# Editing an antibody against ribosomal protein bS16

The target was bacterial small ribosomal subunit protein bS16: MVKIRLKRMGKKRKPFYHVVVADARTARDGKIIDKVGTYDPMTTPSTINIDLEKVTTWIKNGAKPTETAKKLIDIAEKAGK

The starting antibody Fv, numbered sequentially along each chain, was: VH: QVQLQQPGTDLVKPGASVKLSCKASGYAIILAFIHWVKQRPGQGLEWIGNILGLDGTINQNEKFKNKATLTVDKSSSTAYMHLSSLTSEDSAVYYCAIWFDDSSYWGQGTTLTVSS VL: DIVMTQSQKFMSTSVGDRVSVTCKASQNINNYVAWYQQKPGQSPKALIYSASTRLSGVPDRFTGSGSGTDFTLTISDVQSEDLTEYFCEQNYDGEYTFGGGTKLEIK

Predicted starting complex, target first:
Amino acid sequence: MVKIRLKRMGKKRKPFYHVVVADARTARDGKIIDKVGTYDPMTTPSTINIDLEKVTTWIKNGAKPTETAKKLIDIAEKAGK
Amino acid sequence: QVQLQQPGTDLVKPGASVKLSCKASGYAIILAFIHWVKQRPGQGLEWIGNILGLDGTINQNEKFKNKATLTVDKSSSTAYMHLSSLTSEDSAVYYCAIWFDDSSYWGQGTTLTVSS
Amino acid sequence: DIVMTQSQKFMSTSVGDRVSVTCKASQNINNYVAWYQQKPGQSPKALIYSASTRLSGVPDRFTGSGSGTDFTLTISDVQSEDLTEYFCEQNYDGEYTFGGGTKLEIK
Repeated sequence: MVKIRLKRMGKKRKPFYHVVVADARTARDGKIIDKVGTYDPMTTPSTINIDLEKVTTWIKNGAKPTETAKKLIDIAEKAGK
Repeated sequence: QVQLQQPGTDLVKPGASVKLSCKASGYAIILAFIHWVKQRPGQGLEWIGNILGLDGTINQNEKFKNKATLTVDKSSSTAYMHLSSLTSEDSAVYYCAIWFDDSSYWGQGTTLTVSS
Repeated sequence: DIVMTQSQKFMSTSVGDRVSVTCKASQNINNYVAWYQQKPGQSPKALIYSASTRLSGVPDRFTGSGSGTDFTLTISDVQSEDLTEYFCEQNYDGEYTFGGGTKLEIK
């Protein structure tokens, strides 16, 4: 099963996330299939960048977003980001 | 809309500890840093620290390093600040706040009174 | 630590005037500044982030400017509800510091 999930990229005490497509059987730190965005919670306000065209295509192809990834995608859709 | 709910008042004795709560609506407790801010009567705002529910990241003002301990309970969507060894200097309004979805949200504040 | 200095604790103004509240950072913080309004007995309300970006619902008469170390909140056409207290805040590199505040009063 292919999932859309967050992968932590930042340093200790400086979180930064990639929003990625990965096989659910792969370890959290394992290989990714695609990168569809970023999430920076450190900025004020938080910075969300999602490639909505990529995300839509992956979901049509059966990818399942995690609850957290879905919330970020929903926010990006409302903002036209 | 995000709402941050704080108890309105808390009365404690000197030398005691207190655990202040901030319940966040929605998914904001996970995705946003929850900030804690102190305001003594008639004075300005003082940042205590923050915590990110997503991964437990804490940033904290060194002044409060030995005074305040920040935690988050994801299951109850509640952030906590534990204040120890209370003195009259700790009597203040304590706010929780977030920056989420290009907006800022503040609790109404908890008025803590440390009475001798 | 980064210190945010609001050099004037009180400023007098009149309804209809243009007033500027200043804030100076102790080091270069690029544009990582927010501005807040606080009315007596209320929680702070954010007005501006990233030095110059107005939050949704904040009237056009509130304008933020500056970069580096010198920052300004300008209120054009001051209204009676604007006669309250304003704070700047730096959010450079994950640490936060408020200025001491500036109260706007009727002249």

All structures and binding changes here were computer predictions, and none was measured in the lab.

## Around the heavy-chain loops

The first mutant was heavy T57->I/heavy D101->M. Basically, the pair pushed predicted binding far below that of the template, meaning the best design so far, which here was the starting Fv. Heavy T57, in CDR-H2, had rested against target R13 and P15, while heavy D101, in CDR-H3, only grazed target I75. Both edits traded a polar side chain for a greasier one. The mutant could not be placed reliably on the target, so there were no new contacts to show which edit did the damage.

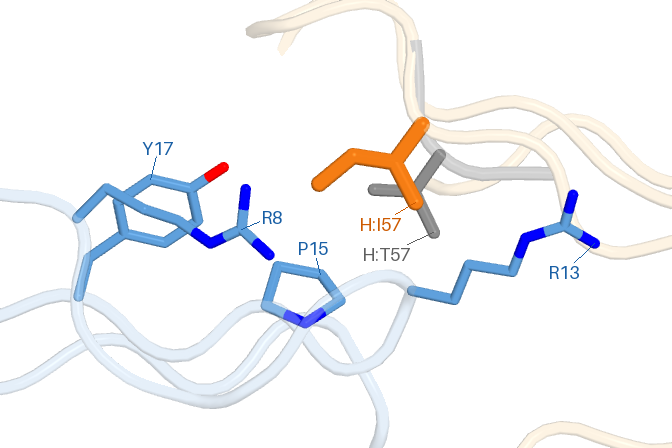
Heavy T57->I near target R8, R13, P15 and Y17, with the old side chain in gray, the new one in orange and target residues in blue. These views use one predicted model apiece and draw its polar contacts as dashes; the description keeps to bonds found in a majority of the models.

Following heavy A28->P, predicted binding was reduced. The alanine, in CDR-H1, had no steady partner, and the proline reached target K71. However, neighboring heavy Y27 lost its packing against target E67 and T68, along with its hydrogen bond to T68. Proline restricts the backbone, and here it may have pulled the tyrosine out of position. The template was unchanged.

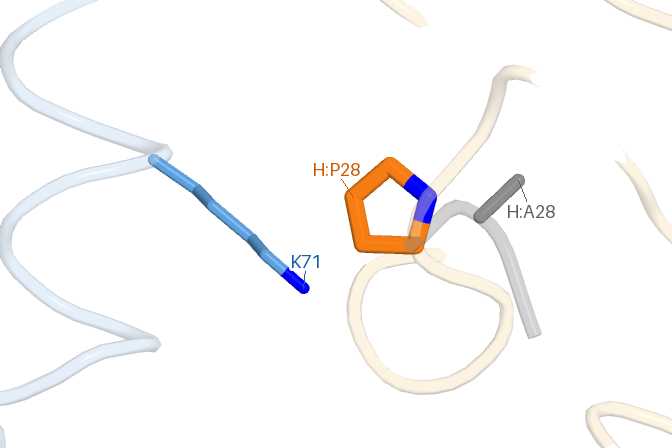
Heavy A28->P beside target K71.

Heavy L31->W/heavy W99->F likely disfavored complex formation, and strongly. Heavy L31 had nestled among target Y39, K71 and L72, with a backbone hydrogen bond to Y39. Heavy W99, in CDR-H3, had lain against target T44 and P45. Tryptophan may have been too bulky for the first site, or phenylalanine too small for the second, but no dependable model of the complex emerged to settle it. Both edits were dropped.

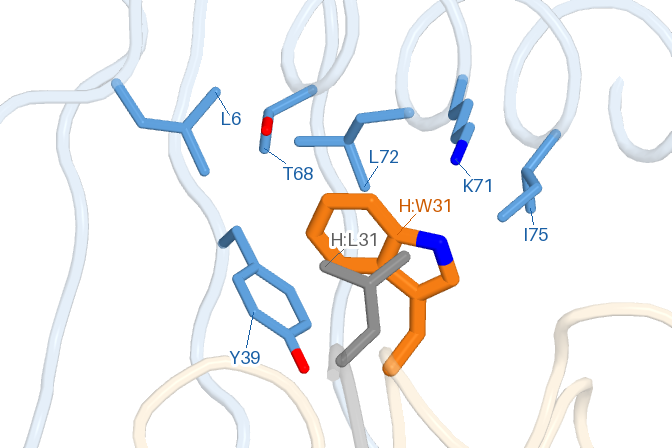
Heavy L31->W among target L6, Y39, T68, K71, L72 and I75.

Given heavy L52->S/heavy F100->H, the mutant was expected to fall far short of the template in binding. Heavy L52 had covered target P15 and P41, and heavy F100 had leaned on target I75. Those are nonpolar surfaces, and both replacements were more polar, so a loss of hydrophobic packing was a plausible cause. Again the binding position was too uncertain to separate the edits, and neither was kept.

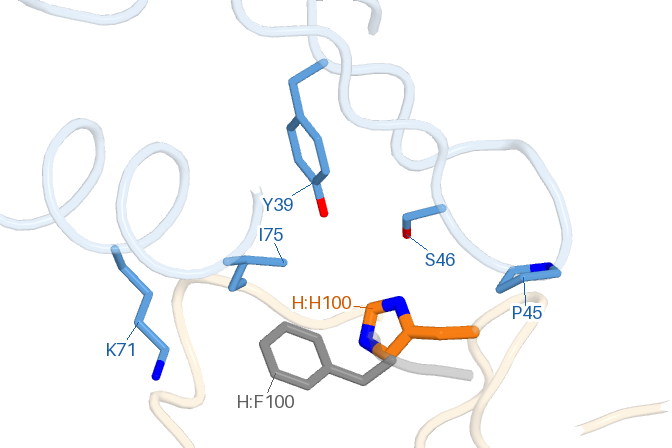
Heavy F100->H, overlaid on the template's pose, with target Y39, P45, S46, K71 and I75.

## CDR-H1 and the target surface beneath it

The predicted verdict on heavy F33->G was roughly unchanged binding. The phenyl ring had touched target P15, P41 and M42, whereas glycine held no steady contact, and heavy L31 also slipped off target K71. The contacts did not explain why this cost so little. Evidently a residue could sit in the interface without mattering much to the prediction. With nothing gained, the template kept its phenylalanine.

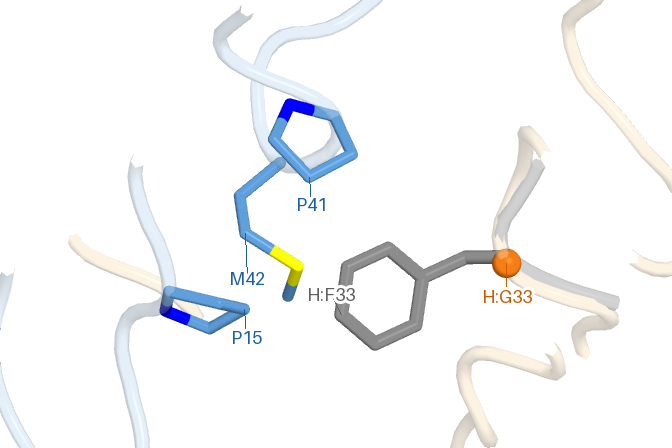
Heavy F33->G facing target P15, P41 and M42.

Basically, heavy Y27->L pushed predicted binding upward. Leucine still met target E67 and K71, but gave up the tyrosine's packing and hydrogen bond with target T68. In exchange, heavy L31 gained T68, heavy F100 reached target K71, and heavy D101 settled against target I75. The smaller side chain may have let both CDR-H1 and CDR-H3 sit closer to the target helix that carries these residues, which would have been worth a hydrogen bond. This mutant became the template.

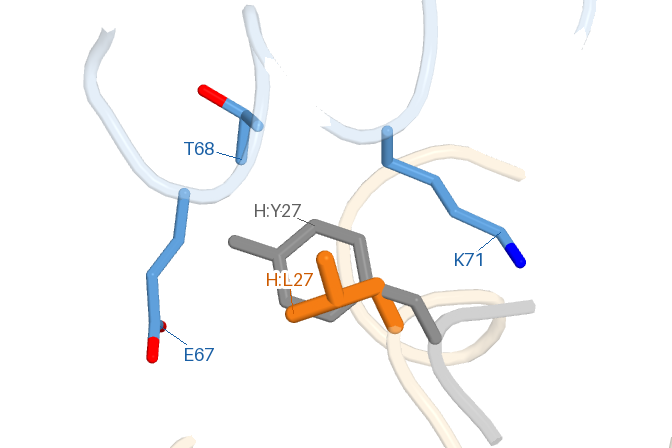
Heavy Y27->L alongside target E67, T68 and K71.

## CDR-H3, CDR-L1 and CDR-H2

Following heavy D101->Y/light Y32->N, modelled binding was enhanced. The aspartate had held a charged group next to nonpolar target I75. Tyrosine laid its ring against both I75 and target I48, and made a backbone hydrogen bond to target S46. Light position 32, in CDR-L1, had no steady target contact before or after. An aromatic ring suits a pair of isoleucines, so the heavy edit was the more obvious explanation, but it was never tested alone. Both edits entered the template.

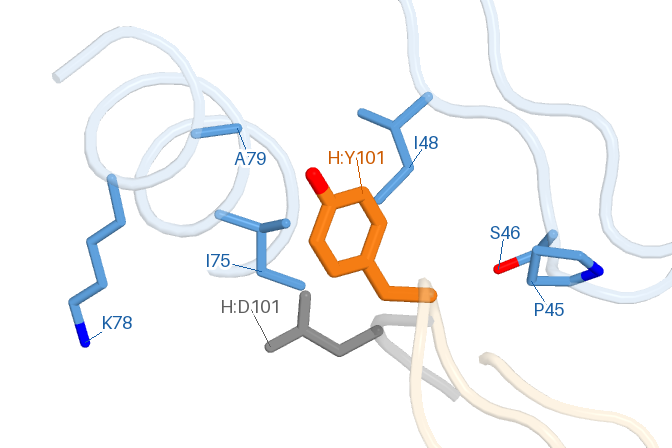
Heavy D101->Y with target P45, S46, I48, I75, K78 and A79.

Heavy L54->I likely disfavored complex formation by a wide margin. In the template, this CDR-H2 leucine touched target L6, Y17 and Y39, all on strands. Isoleucine kept only Y17, and heavy L27 lost target E67. The two side chains have the same atoms, but isoleucine branches right next to the backbone, which may have suited this loop and its site less well. Leucine stayed.

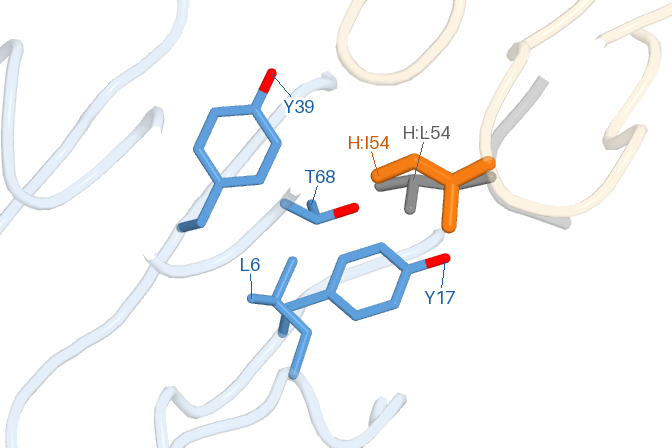
Heavy L54->I near target L6, Y17, Y39 and T68.

## The CDR-H1 backbone and side chains

Given heavy A28->P/heavy A32->P, the mutant was expected to surpass the template in binding. Where heavy A28 had lacked a steady contact, proline lay against target E67, T68 and K71. Heavy P32 only brushed target Y39, as the alanine had. Around them, heavy G26 formed a backbone hydrogen bond to target K71, heavy I30 reached T68, and heavy F100 reached Y39, although heavy L27 let go of E67.

The prolines may have held CDR-H1 in a shape that matched the helix. Heavy A28->P had lowered predicted binding earlier, when tyrosine occupied heavy position 27, so its effect probably depended on context. The neighboring leucine, the second proline or another intervening change could have made the difference. Both prolines were carried forward.

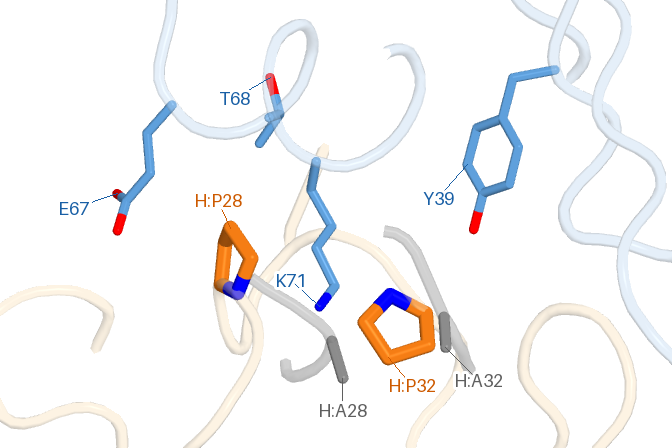
Heavy A28->P/heavy A32->P, with the old binder overlaid on the new pose, beside target Y39, E67, T68 and K71.

The computed verdict on heavy L31->Y was greatly reduced binding. Tyrosine kept the leucine's backbone hydrogen bond to target Y39 and its packing with Y39, T68, K71 and L72. It even added a hydrogen bond to the T68 backbone, while heavy Y101 reached target A79. But heavy G26 lost its bond to K71, and heavy P28 came away from E67 and T68. The larger ring may have propped the start of the loop off the helix, a reading consistent with the earlier mutant carrying tryptophan here. The edit was discarded.

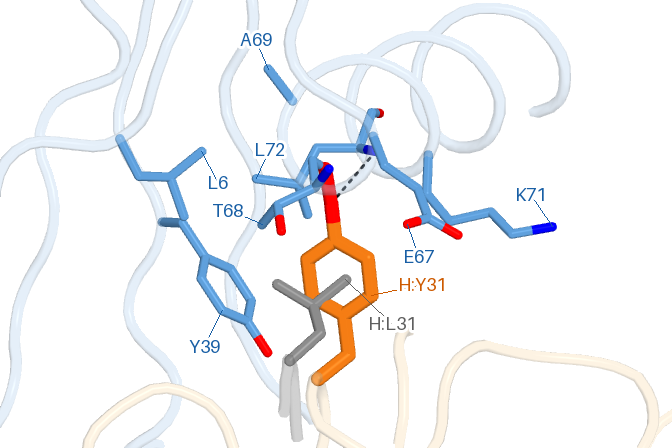
Heavy L31->Y among target L6, Y39, E67, T68, A69, K71 and L72.

## The light chain at target T44

Basically, light N91->Q moved predicted binding nowhere. Asparagine and glutamine both rested on target T44 from CDR-L3. Glutamine offers the same amide on a slightly longer arm, and it found no new partner. The template retained asparagine.

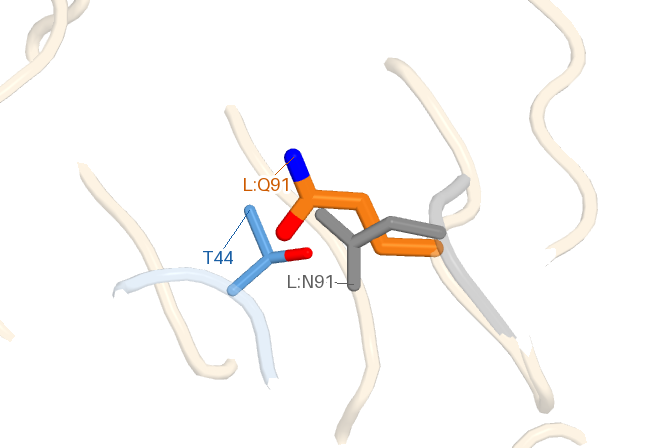
Light N91->Q next to target T44.

## CDR-H1 and other parts of the binding site

Following heavy I30->P, predicted binding was sharply reduced. Isoleucine had sat against target T68, which proline hardly reached. The hydrogen bond from heavy G26 to target K71 disappeared, as did the contacts of heavy P28 with E67 and T68. Proline has a shorter reach and no backbone NH, and at this position it may have bent the loop away from the helix. It was not kept.

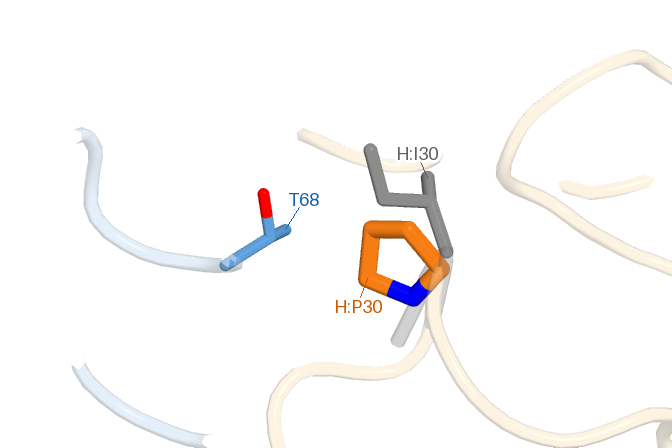
Heavy I30->P beside target T68.

Heavy L27->Y/heavy L54->I likely weighed heavily against complex formation. The restored tyrosine touched target I75, where leucine had touched K71. Heavy Y101 gained target A79, but heavy G26 lost its bond to K71 and heavy P28 left E67 and T68. Heavy I54 preserved the contacts with target Y17 and Y39 this time, so lost local packing could not be a general explanation for isoleucine's poor showing. Each residue had already fared worse than leucine in a single-edit comparison, and either could have contributed. The template kept both leucines.

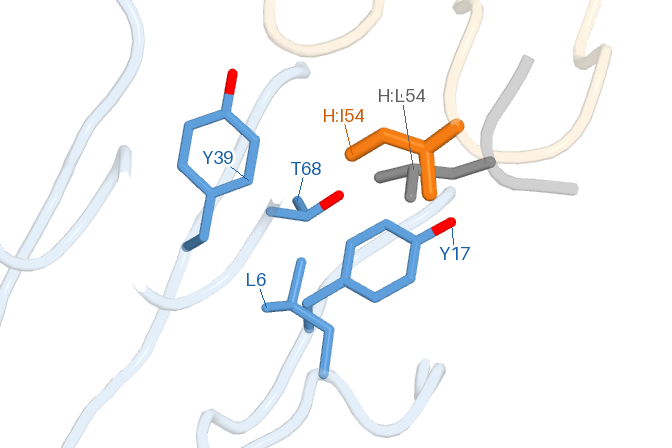
Heavy L54->I with target L6, Y17, Y39 and T68.

Given heavy L31->Y/light Y49->P, the mutant was expected to trail the template badly in binding. Light Y49, a framework residue, had touched target P45, and proline did too. Heavy Y31 behaved as before, adding a hydrogen bond to the target T68 backbone, with heavy Y101 reaching A79 and heavy G26 and P28 suffering the same losses. Since heavy L31->Y had produced a large predicted drop alone, this mutant said little about the light edit. Neither was adopted.

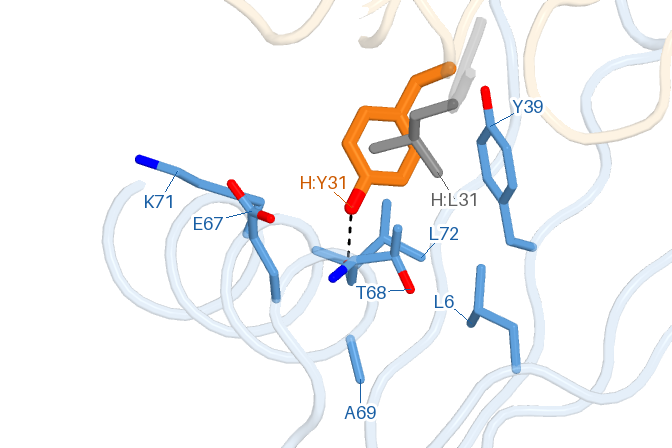
Heavy L31->Y surrounded by target L6, Y39, E67, T68, A69, K71 and L72.

The predicted verdict on heavy P32->L/heavy L54->V was much weaker binding. Heavy L32 only skimmed target Y39 and S46, adding little to the proline's faint touch on Y39. Heavy V54 kept target Y17 but lost Y39. Once more, heavy G26 lost its bond to target K71, and heavy P28 lost E67 and T68. Removing the proline may have loosened CDR-H1, and valine shares isoleucine's early branching, but the two effects could not be separated. The template stood.

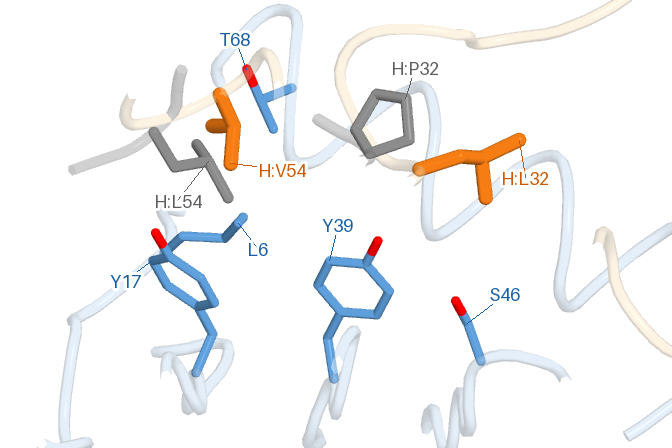
Heavy P32->L/heavy L54->V near target L6, Y17, Y39, S46 and T68.

## What bS16 wants from a binder

The best design carried heavy Y27->L/heavy A28->P/heavy A32->P/heavy D101->Y/light Y32->N. It had a confidently modelled interface and was predicted to bind far better than the starting Fv.

Its sequence was: VH: QVQLQQPGTDLVKPGASVKLSCKASGLPIILPFIHWVKQRPGQGLEWIGNILGLDGTINQNEKFKNKATLTVDKSSSTAYMHLSSLTSEDSAVYYCAIWFYDSSYWGQGTTLTVSS VL: DIVMTQSQKFMSTSVGDRVSVTCKASQNINNNVAWYQQKPGQSPKALIYSASTRLSGVPDRFTGSGSGTDFTLTISDVQSEDLTEYFCEQNYDGEYTFGGGTKLEIK

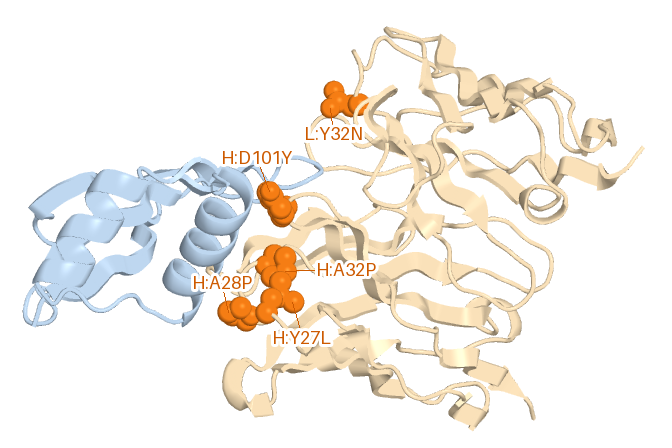
The whole final complex, with the target in pale blue, the binder in pale orange and side chains that differ from the start as orange spheres.

Above all, the predictions favored a close fit of CDR-H1 against target E67, T68, K71 and L72 and nearby Y39. That meant leucine at heavy 27 and 31, isoleucine at heavy 30, and prolines at heavy 28 and 32 as a pair. Every later mutant that lost the heavy G26 hydrogen bond and loosened heavy P28 fared much worse, though those losses could have been a symptom of poor fit as much as its cause.

The favored design also covered target I48 and I75 with aromatic rings at heavy 100 and 101, and placed leucine at heavy 54 against target Y17 and Y39. Heavy L52, T57 and W99 and light Y49 supplied further packing, but were changed only in pairs. The salt bridges from heavy D55 to target R8 and light D93 to target K14, and the hydrogen bond from light Y96 to target T44, were present at both start and finish but went untested. Heavy 33 tolerated glycine, and light 91 tolerated glutamine.

The predictions argued against large aromatics at heavy 27 and 31, proline at heavy 30, and side chains that branch next to the backbone at heavy 54. On this surface, they favored side chains that let the whole loop lie against the target, even at the price of a hydrogen bond.